Side-chain swaps in an antibody against a cupin domain

The starting design was an antibody Fv, modelled with its heavy-chain CDR-H2 and light-chain CDR-L3 lying along the first strand of its target, a cupin type-2 domain-containing protein from Alphaproteobacteria. Every structure and binding verdict here came from prediction, and none was measured.

Target sequence: MIGIAEIAPNVSIGRHTHPGPESGYLIEGGFELLIDGEAPRMLKAGDSYKVPPRTVHDAKTGPEGAKVIATYVVEKGQPIASPAK

Starting design: VH: DVQLQESGPSLVKPSQTLSLTCSVTGDSITNGGWSWIRKFPGNRLEYMGYVILNGVTIYNPSLKSRISITRDTSKNQYYLDLNSVTTEDTATYYCANELGDYWGQGTLVTVSA VL: DIVLTQSPATLSVTPGNSVSLSCRASQSVGDLLHWYQQKSHESPRLLIKYVSTRVSGIPSRFSGSGSGTDFTLSINSVETEDFGMYFCQQDVILPGTFGGGTKLEIK

Co-folded model of the target and the binder:
Amino acid sequence: MIGIAEIAPNVSIGRHTHPGPESGYLIEGGFELLIDGEAPRMLKAGDSYKVPPRTVHDAKTGPEGAKVIATYVVEKGQPIASPAK
Amino acid sequence: DVQLQESGPSLVKPSQTLSLTCSVTGDSITNGGWSWIRKFPGNRLEYMGYVILNGVTIYNPSLKSRISITRDTSKNQYYLDLNSVTTEDTATYYCANELGDYWGQGTLVTVSA
Amino acid sequence: DIVLTQSPATLSVTPGNSVSLSCRASQSVGDLLHWYQQKSHESPRLLIKYVSTRVSGIPSRFSGSGSGTDFTLSINSVETEDFGMYFCQQDVILPGTFGGGTKLEIK
Repeated sequence: MIGIAEIAPNVSIGRHTHPGPESGYLIEGGFELLIDGEAPRMLKAGDSYKVPPRTVHDAKTGPEGAKVIATYVVEKGQPIASPAK
Repeated sequence: DVQLQESGPSLVKPSQTLSLTCSVTGDSITNGGWSWIRKFPGNRLEYMGYVILNGVTIYNPSLKSRISITRDTSKNQYYLDLNSVTTEDTATYYCANELGDYWGQGTLVTVSA
Repeated sequence: DIVLTQSPATLSVTPGNSVSLSCRASQSVGDLLHWYQQKSHESPRLLIKYVSTRVSGIPSRFSGSGSGTDFTLSINSVETEDFGMYFCQQDVILPGTFGGGTKLEIK
């Protein structure tokens, strides 16, 4: 699956997982990427990232929000994202 | 079980904003994604977009800049706003979950002067 | 954009006969292709997901096949309750697109 995700300004999207790996490329804006077990990364337009399968992560946007080209390897019958603690 | 119900006006004037609400019972809208789909006269379906997580949306590119999908987790509702409507936006509007397992009954919205 | 072309636009059938409905994609959708049924005055109902997996409660007379760009929904021994619209949908390019539909009607 591939799509353009739009993220509102000044939000935490919430801790969540995906069944498969996520790959992303920031088109606009930026966010702090918070992957459990890794140091926080500040991303901006032109940056890319990967999240391993079933790995808890969050993103926190600044005033510009973000647009991301995101790809997901899906698991049949599972939602693209699930909330996590 | 999960039930979805659309609500809002059945008639909207051209150039105005069409605003609809989907009320969800039987599951939390924090679980997965939540969609708006519309059916035009002549039986064509269009996937408008969906909201997932807090503040994350994926929109149909043909509706870019006119569409907004938001949610209110305290009410277990999500919303469609479609700006600057024309008569070509006349359709039956459905809410549905991301996986397509659950659909609302649909609500006909007519755009007419 | 991925265009899904369904054919025929209308298919007239006598109950008891079998039919096949075609869906062609303008580019490969892998196995991310789904089928919906919509009867008059009802909401769409998911029938088949991922090309060939029947949704729980869908009769075994419905089956799906195909891959890549060419897909088929088969209805073995059509019943009177099966008349209505049938749509294919892809979700490789999000949020996804629907085909133009096939109307299944009584002959």

Residues are numbered sequentially along each chain, without an antibody numbering scheme. Light-chain V92 and L94 paired backbone to backbone with target I2, while heavy-chain T57, G55 and N54 did the same with target E6, A8 and I13, respectively. Heavy-chain L53 and V56 both rested against target I13. Near the target's C-terminus, heavy-chain E98 met target P79 and I80, and light-chain D31 formed a salt bridge with target K76. This design served as the initial lead.

Carrying heavy-chain Y59→F, the antibody was predicted to bind about as well as the starting design. Either ring at this CDR-H2 position lay against target E6, suggesting that the tyrosine hydroxyl added little. The tyrosine stayed.

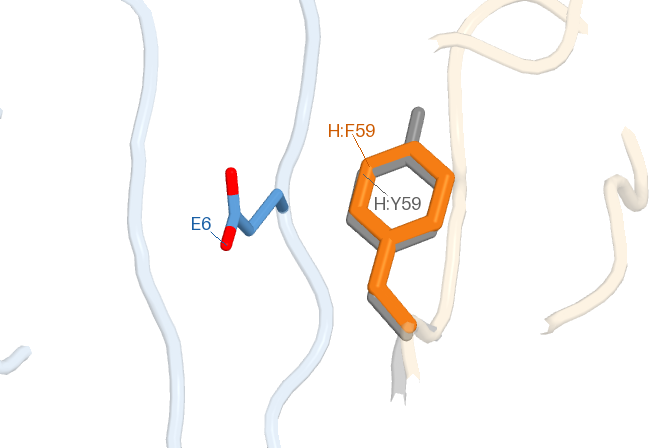
Heavy-chain Y59→F beside target E6, with the old side chain in gray, the new one in orange and the target residue in blue. Throughout, dashed lines are the polar contacts of just the one model drawn; the text follows the consensus of the predictions, so the two can differ.

Light-chain V92→W, in CDR-L3, was computed to destabilize binding. Tryptophan preserved the backbone pairing with target I2 but added no contact of its own. Some packing appeared elsewhere, while the hydrogen bonds from heavy-chain G55 to target A8 and from light-chain Y50 to target G77 were lost. The bulky ring may have shifted how the antibody sat.

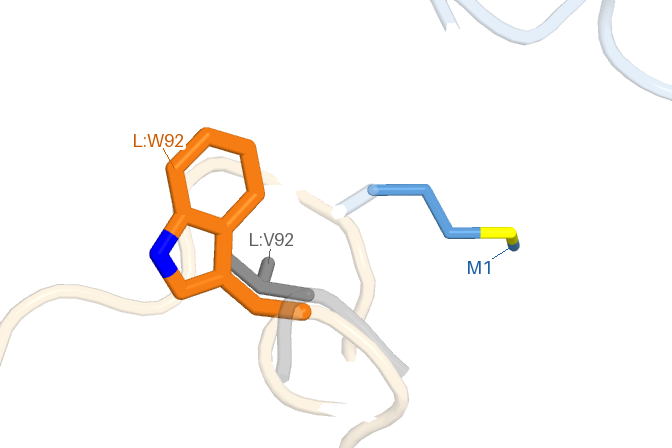
Light-chain V92→W beside target M1.

For heavy-chain V56→S, the prediction was much weaker binding than that of the current lead. Valine in CDR-H2 had nestled against target I7 and I13. The serine design could not be placed reliably, so its contacts are unknown, but a small polar group would probably cover those hydrophobic side chains poorly.

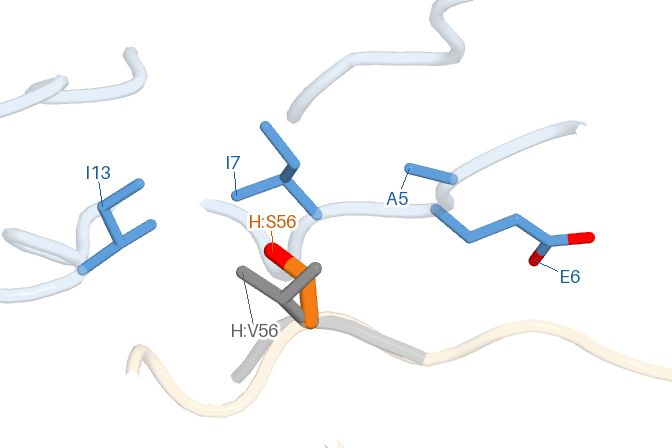
Heavy-chain V56→S laid onto the earlier design's pose, with target A5, E6, I7 and I13.

With light-chain V92→E, the expected affinity rose above that of the current lead. Glutamate kept valine's backbone pairing with target I2 and added a hydrogen bond to the backbone of target M1. Valine's side chain cannot make such a bond, which may have helped in this setting. This design became the current lead.

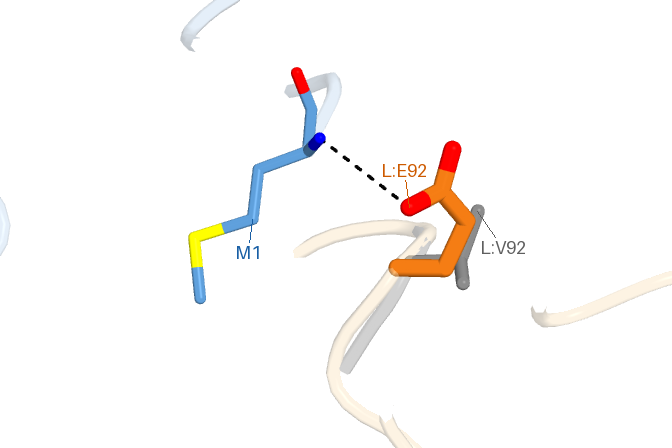
Light-chain V92→E next to target M1.

Modelled binding after light-chain E92→L was weaker. Leucine still paired with target I2 through its backbone, but the hydrogen bond to target M1 disappeared. Either that loss or leucine's shape could have been responsible, and glutamate was retained.

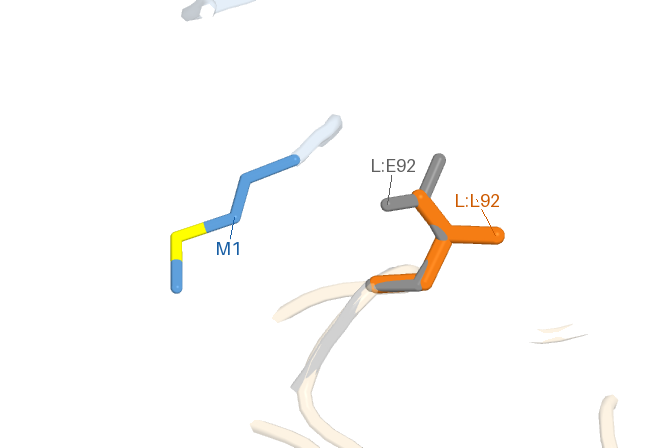
Light-chain E92→L next to target M1.

After light-chain I93→F, the predicted affinity was about the same. In the current lead, this CDR-L3 isoleucine only grazed target I2, whereas phenylalanine made fuller contact with it. The added packing brought no clear benefit, so the swap was not kept.

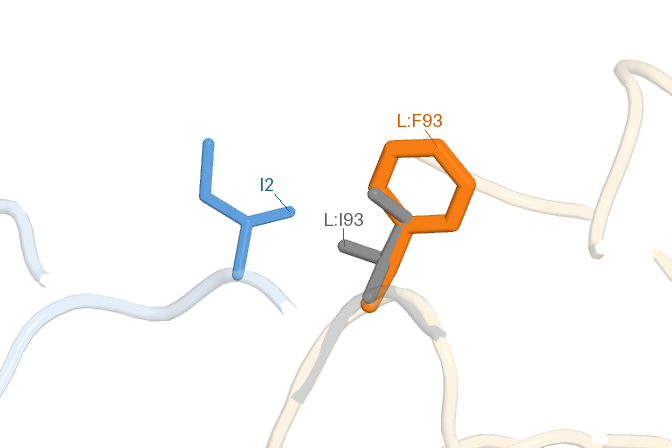
Light-chain I93→F with target I2.

With heavy-chain L53→Y, the antibody formed a far weaker computed interaction than the current lead did. Leucine in CDR-H2 had fitted among target I13, H16 and A81, touching loops from distant parts of the sequence. No dependable arrangement emerged for tyrosine. Its long, rigid ring and polar tip may not fit the space that leucine occupied.

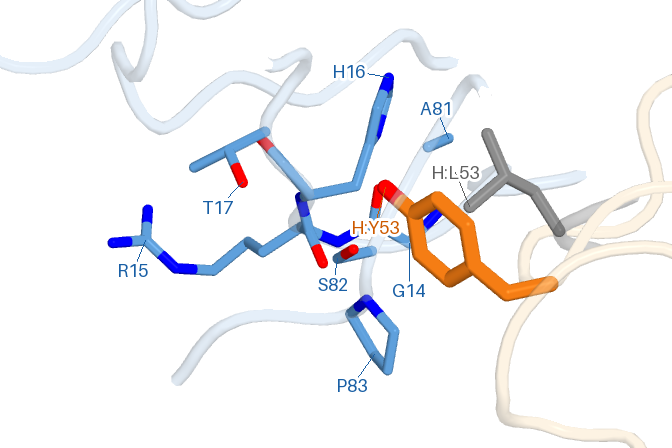
Heavy-chain L53→Y laid onto the earlier design's pose, with target G14 to T17 and A81 to P83.

Heavy-chain I58→F, also in CDR-H2, was predicted to stabilize binding. Isoleucine had touched target A5, while phenylalanine spread across target G3, I4 and A5 and reached target Y72. Because glycine has no side chain, it can leave room for a flat ring to lie close to a strand, a plausible reason for the gain. Heavy-chain T57 also gained a hydrogen bond to the backbone of target E6, though heavy-chain I52 lost touch with target A81. The current lead now carried light-chain V92→E + heavy-chain I58→F.

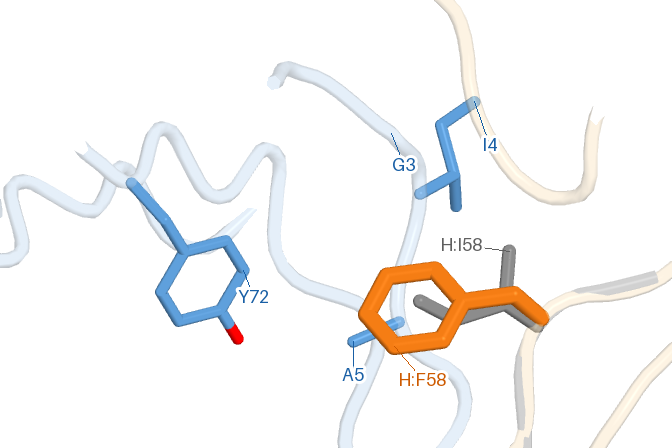
Heavy-chain I58→F with target G3, I4, A5 and Y72.

For heavy-chain F58→H, the computed result was weakened binding. Histidine still covered target G3, I4 and A5, and even hydrogen-bonded to the I4 backbone. However, it gave up target Y72, which light-chain L94 now touched, and heavy-chain E98 lost its hold on target I80. A smaller, more polar ring apparently could not replace phenylalanine, even with a new hydrogen bond.

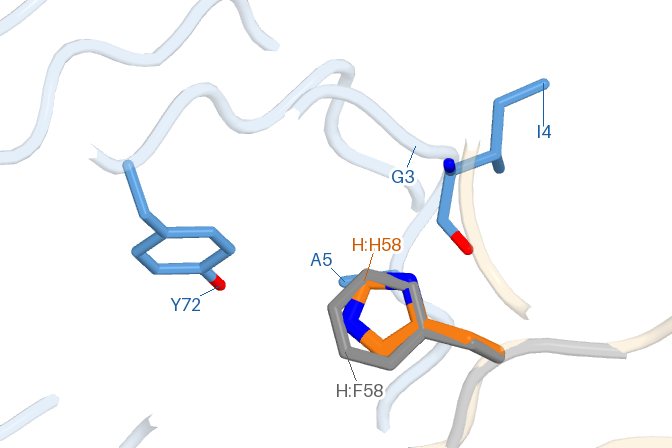
Heavy-chain F58→H with target G3, I4, A5 and Y72.

The expected affinity of the heavy-chain F58→R design sank far below that of the current lead. Where phenylalanine had lain over the strand and target Y72, arginine gave no trustworthy model of the complex. Burying a charge on this largely nonpolar patch would probably be costly. Phenylalanine remained.

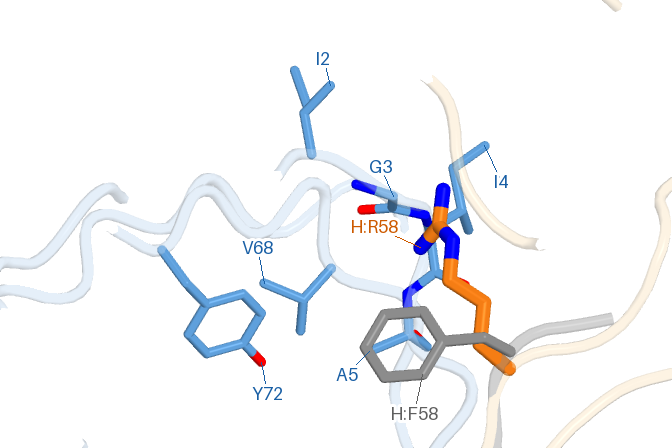
Heavy-chain F58→R laid onto the earlier design's pose, with target I2 to A5, V68 and Y72.

Predicted binding after light-chain E92→I was about the same. Like leucine earlier, isoleucine kept the backbone pairing with target I2 and lost the hydrogen bond to target M1, yet this time without a clear cost. That bond alone therefore cannot explain the results at this position. Side-chain shape or the presence of heavy-chain F58 may have mattered, but the contacts did not settle it. Glutamate stayed.

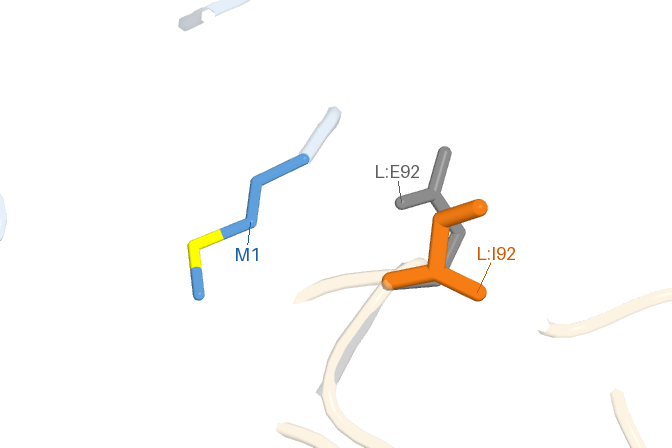
Light-chain E92→I beside target M1.

After light-chain Y50→D, in CDR-L2, the modelled affinity was higher. Tyrosine had leaned on target K76 and hydrogen-bonded to the backbone of target G77, and aspartate kept only the K76 contact. A negative charge near that lysine may have outweighed the lost bond, although no salt bridge between them was identified. The swap joined the current lead.

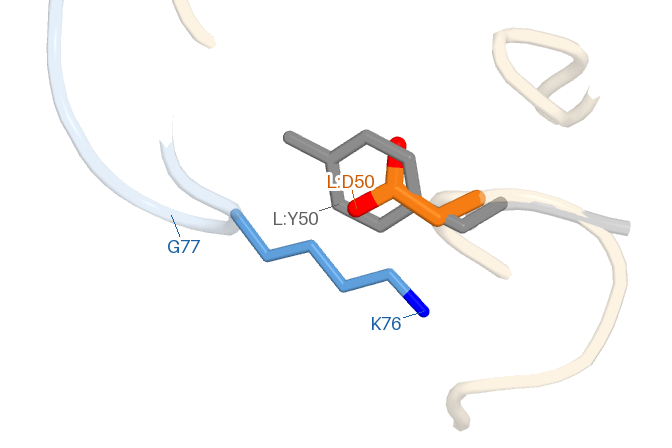
Light-chain Y50→D with target K76 and G77.

Carrying heavy-chain N54→I, the antibody was predicted to bind far more weakly than the current lead. Asparagine in CDR-H2 had hydrogen-bonded to the backbone of target S12 and paired its own backbone with that of target I13. Isoleucine touched target I13 and H16 but made neither bond, and a new contact between heavy-chain Y50 and target I80 did not compensate. Branching so near the main chain may have disturbed the turn that supported the pairing.

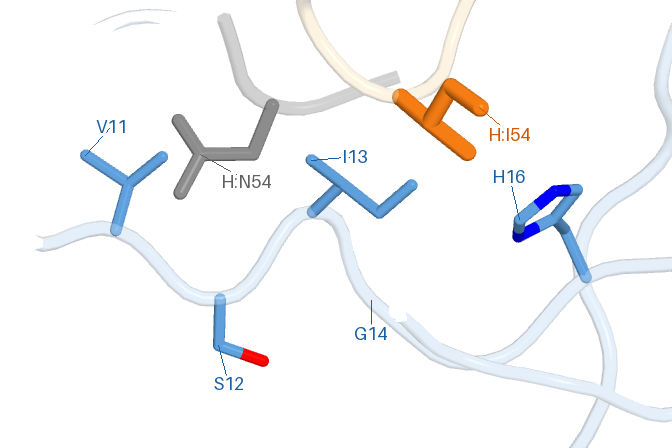
Heavy-chain N54→I with target V11, S12, I13, G14 and H16.

Heavy-chain N31→V, in CDR-H1, was computed to be roughly neutral for binding. Asparagine had only brushed target P83, while valine settled against target P79 and P83. Heavy-chain G32 also gained a backbone pairing with target A81, and heavy-chain L99 met target Q78. The contacts did not explain why these additions brought no clear gain, and the swap was left out.

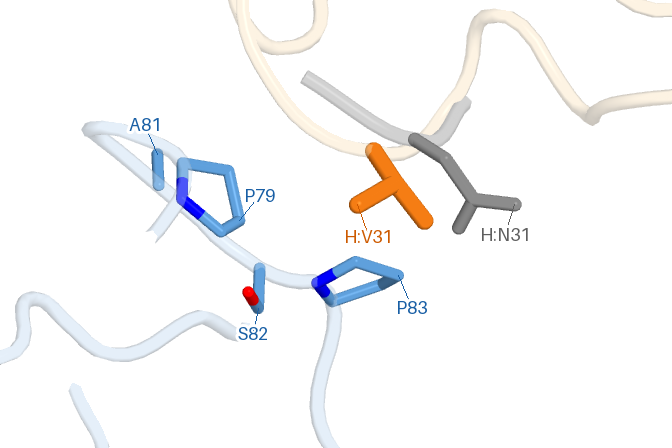
Heavy-chain N31→V with target P79, A81, S82 and P83.

For heavy-chain N54→E, predicted binding was essentially unchanged from the current lead. Glutamate lost the hydrogen bond to target S12 but kept both the packing and the backbone pairing with target I13. Set beside the isoleucine result, this suggests that the I13 pairing mattered more than the S12 bond. Asparagine stayed.

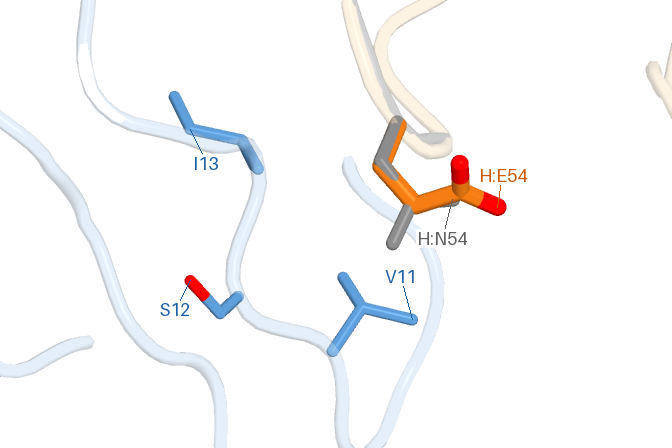
Heavy-chain N54→E with target V11, S12 and I13.

The best design overall carried light-chain V92→E + heavy-chain I58→F + light-chain Y50→D. It was predicted to bind far better than the starting design, and its interface was modelled with confidence.

Final design: VH: DVQLQESGPSLVKPSQTLSLTCSVTGDSITNGGWSWIRKFPGNRLEYMGYVILNGVTFYNPSLKSRISITRDTSKNQYYLDLNSVTTEDTATYYCANELGDYWGQGTLVTVSA VL: DIVLTQSPATLSVTPGNSVSLSCRASQSVGDLLHWYQQKSHESPRLLIKDVSTRVSGIPSRFSGSGSGTDFTLSINSVETEDFGMYFCQQDEILPGTFGGGTKLEIK

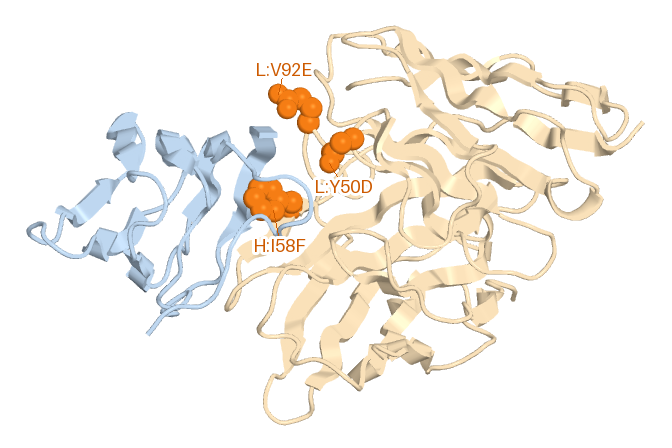
The whole final complex, with the target in pale blue, the antibody in pale orange and the side chains that differ from the start as orange spheres.

Against this target, the predictions favored a binder that pairs its backbone with the first strand and the following loop, with CDR-H2 supplying the most sensitive side chains. They favored a nonpolar aromatic ring at heavy-chain position 58, over target G3 to A5 and Y72, and aliphatic side chains like heavy-chain L53 and V56 around target I13. Heavy-chain position 54 accepted asparagine or glutamate, both of which preserved the backbone pairing there. Aspartate was preferred at light-chain position 50, beside target K76, as was glutamate at light-chain position 92, although isoleucine did about as well in a later design.

The predictions argued against tyrosine at heavy-chain 53, isoleucine at heavy-chain 54, serine at heavy-chain 56, histidine or arginine at heavy-chain 58, and tryptophan or leucine at light-chain 92. Extra contact at heavy-chain 31 or light-chain 93 earned little, so they favored a close fit in CDR-H2 over simply enlarging the interface.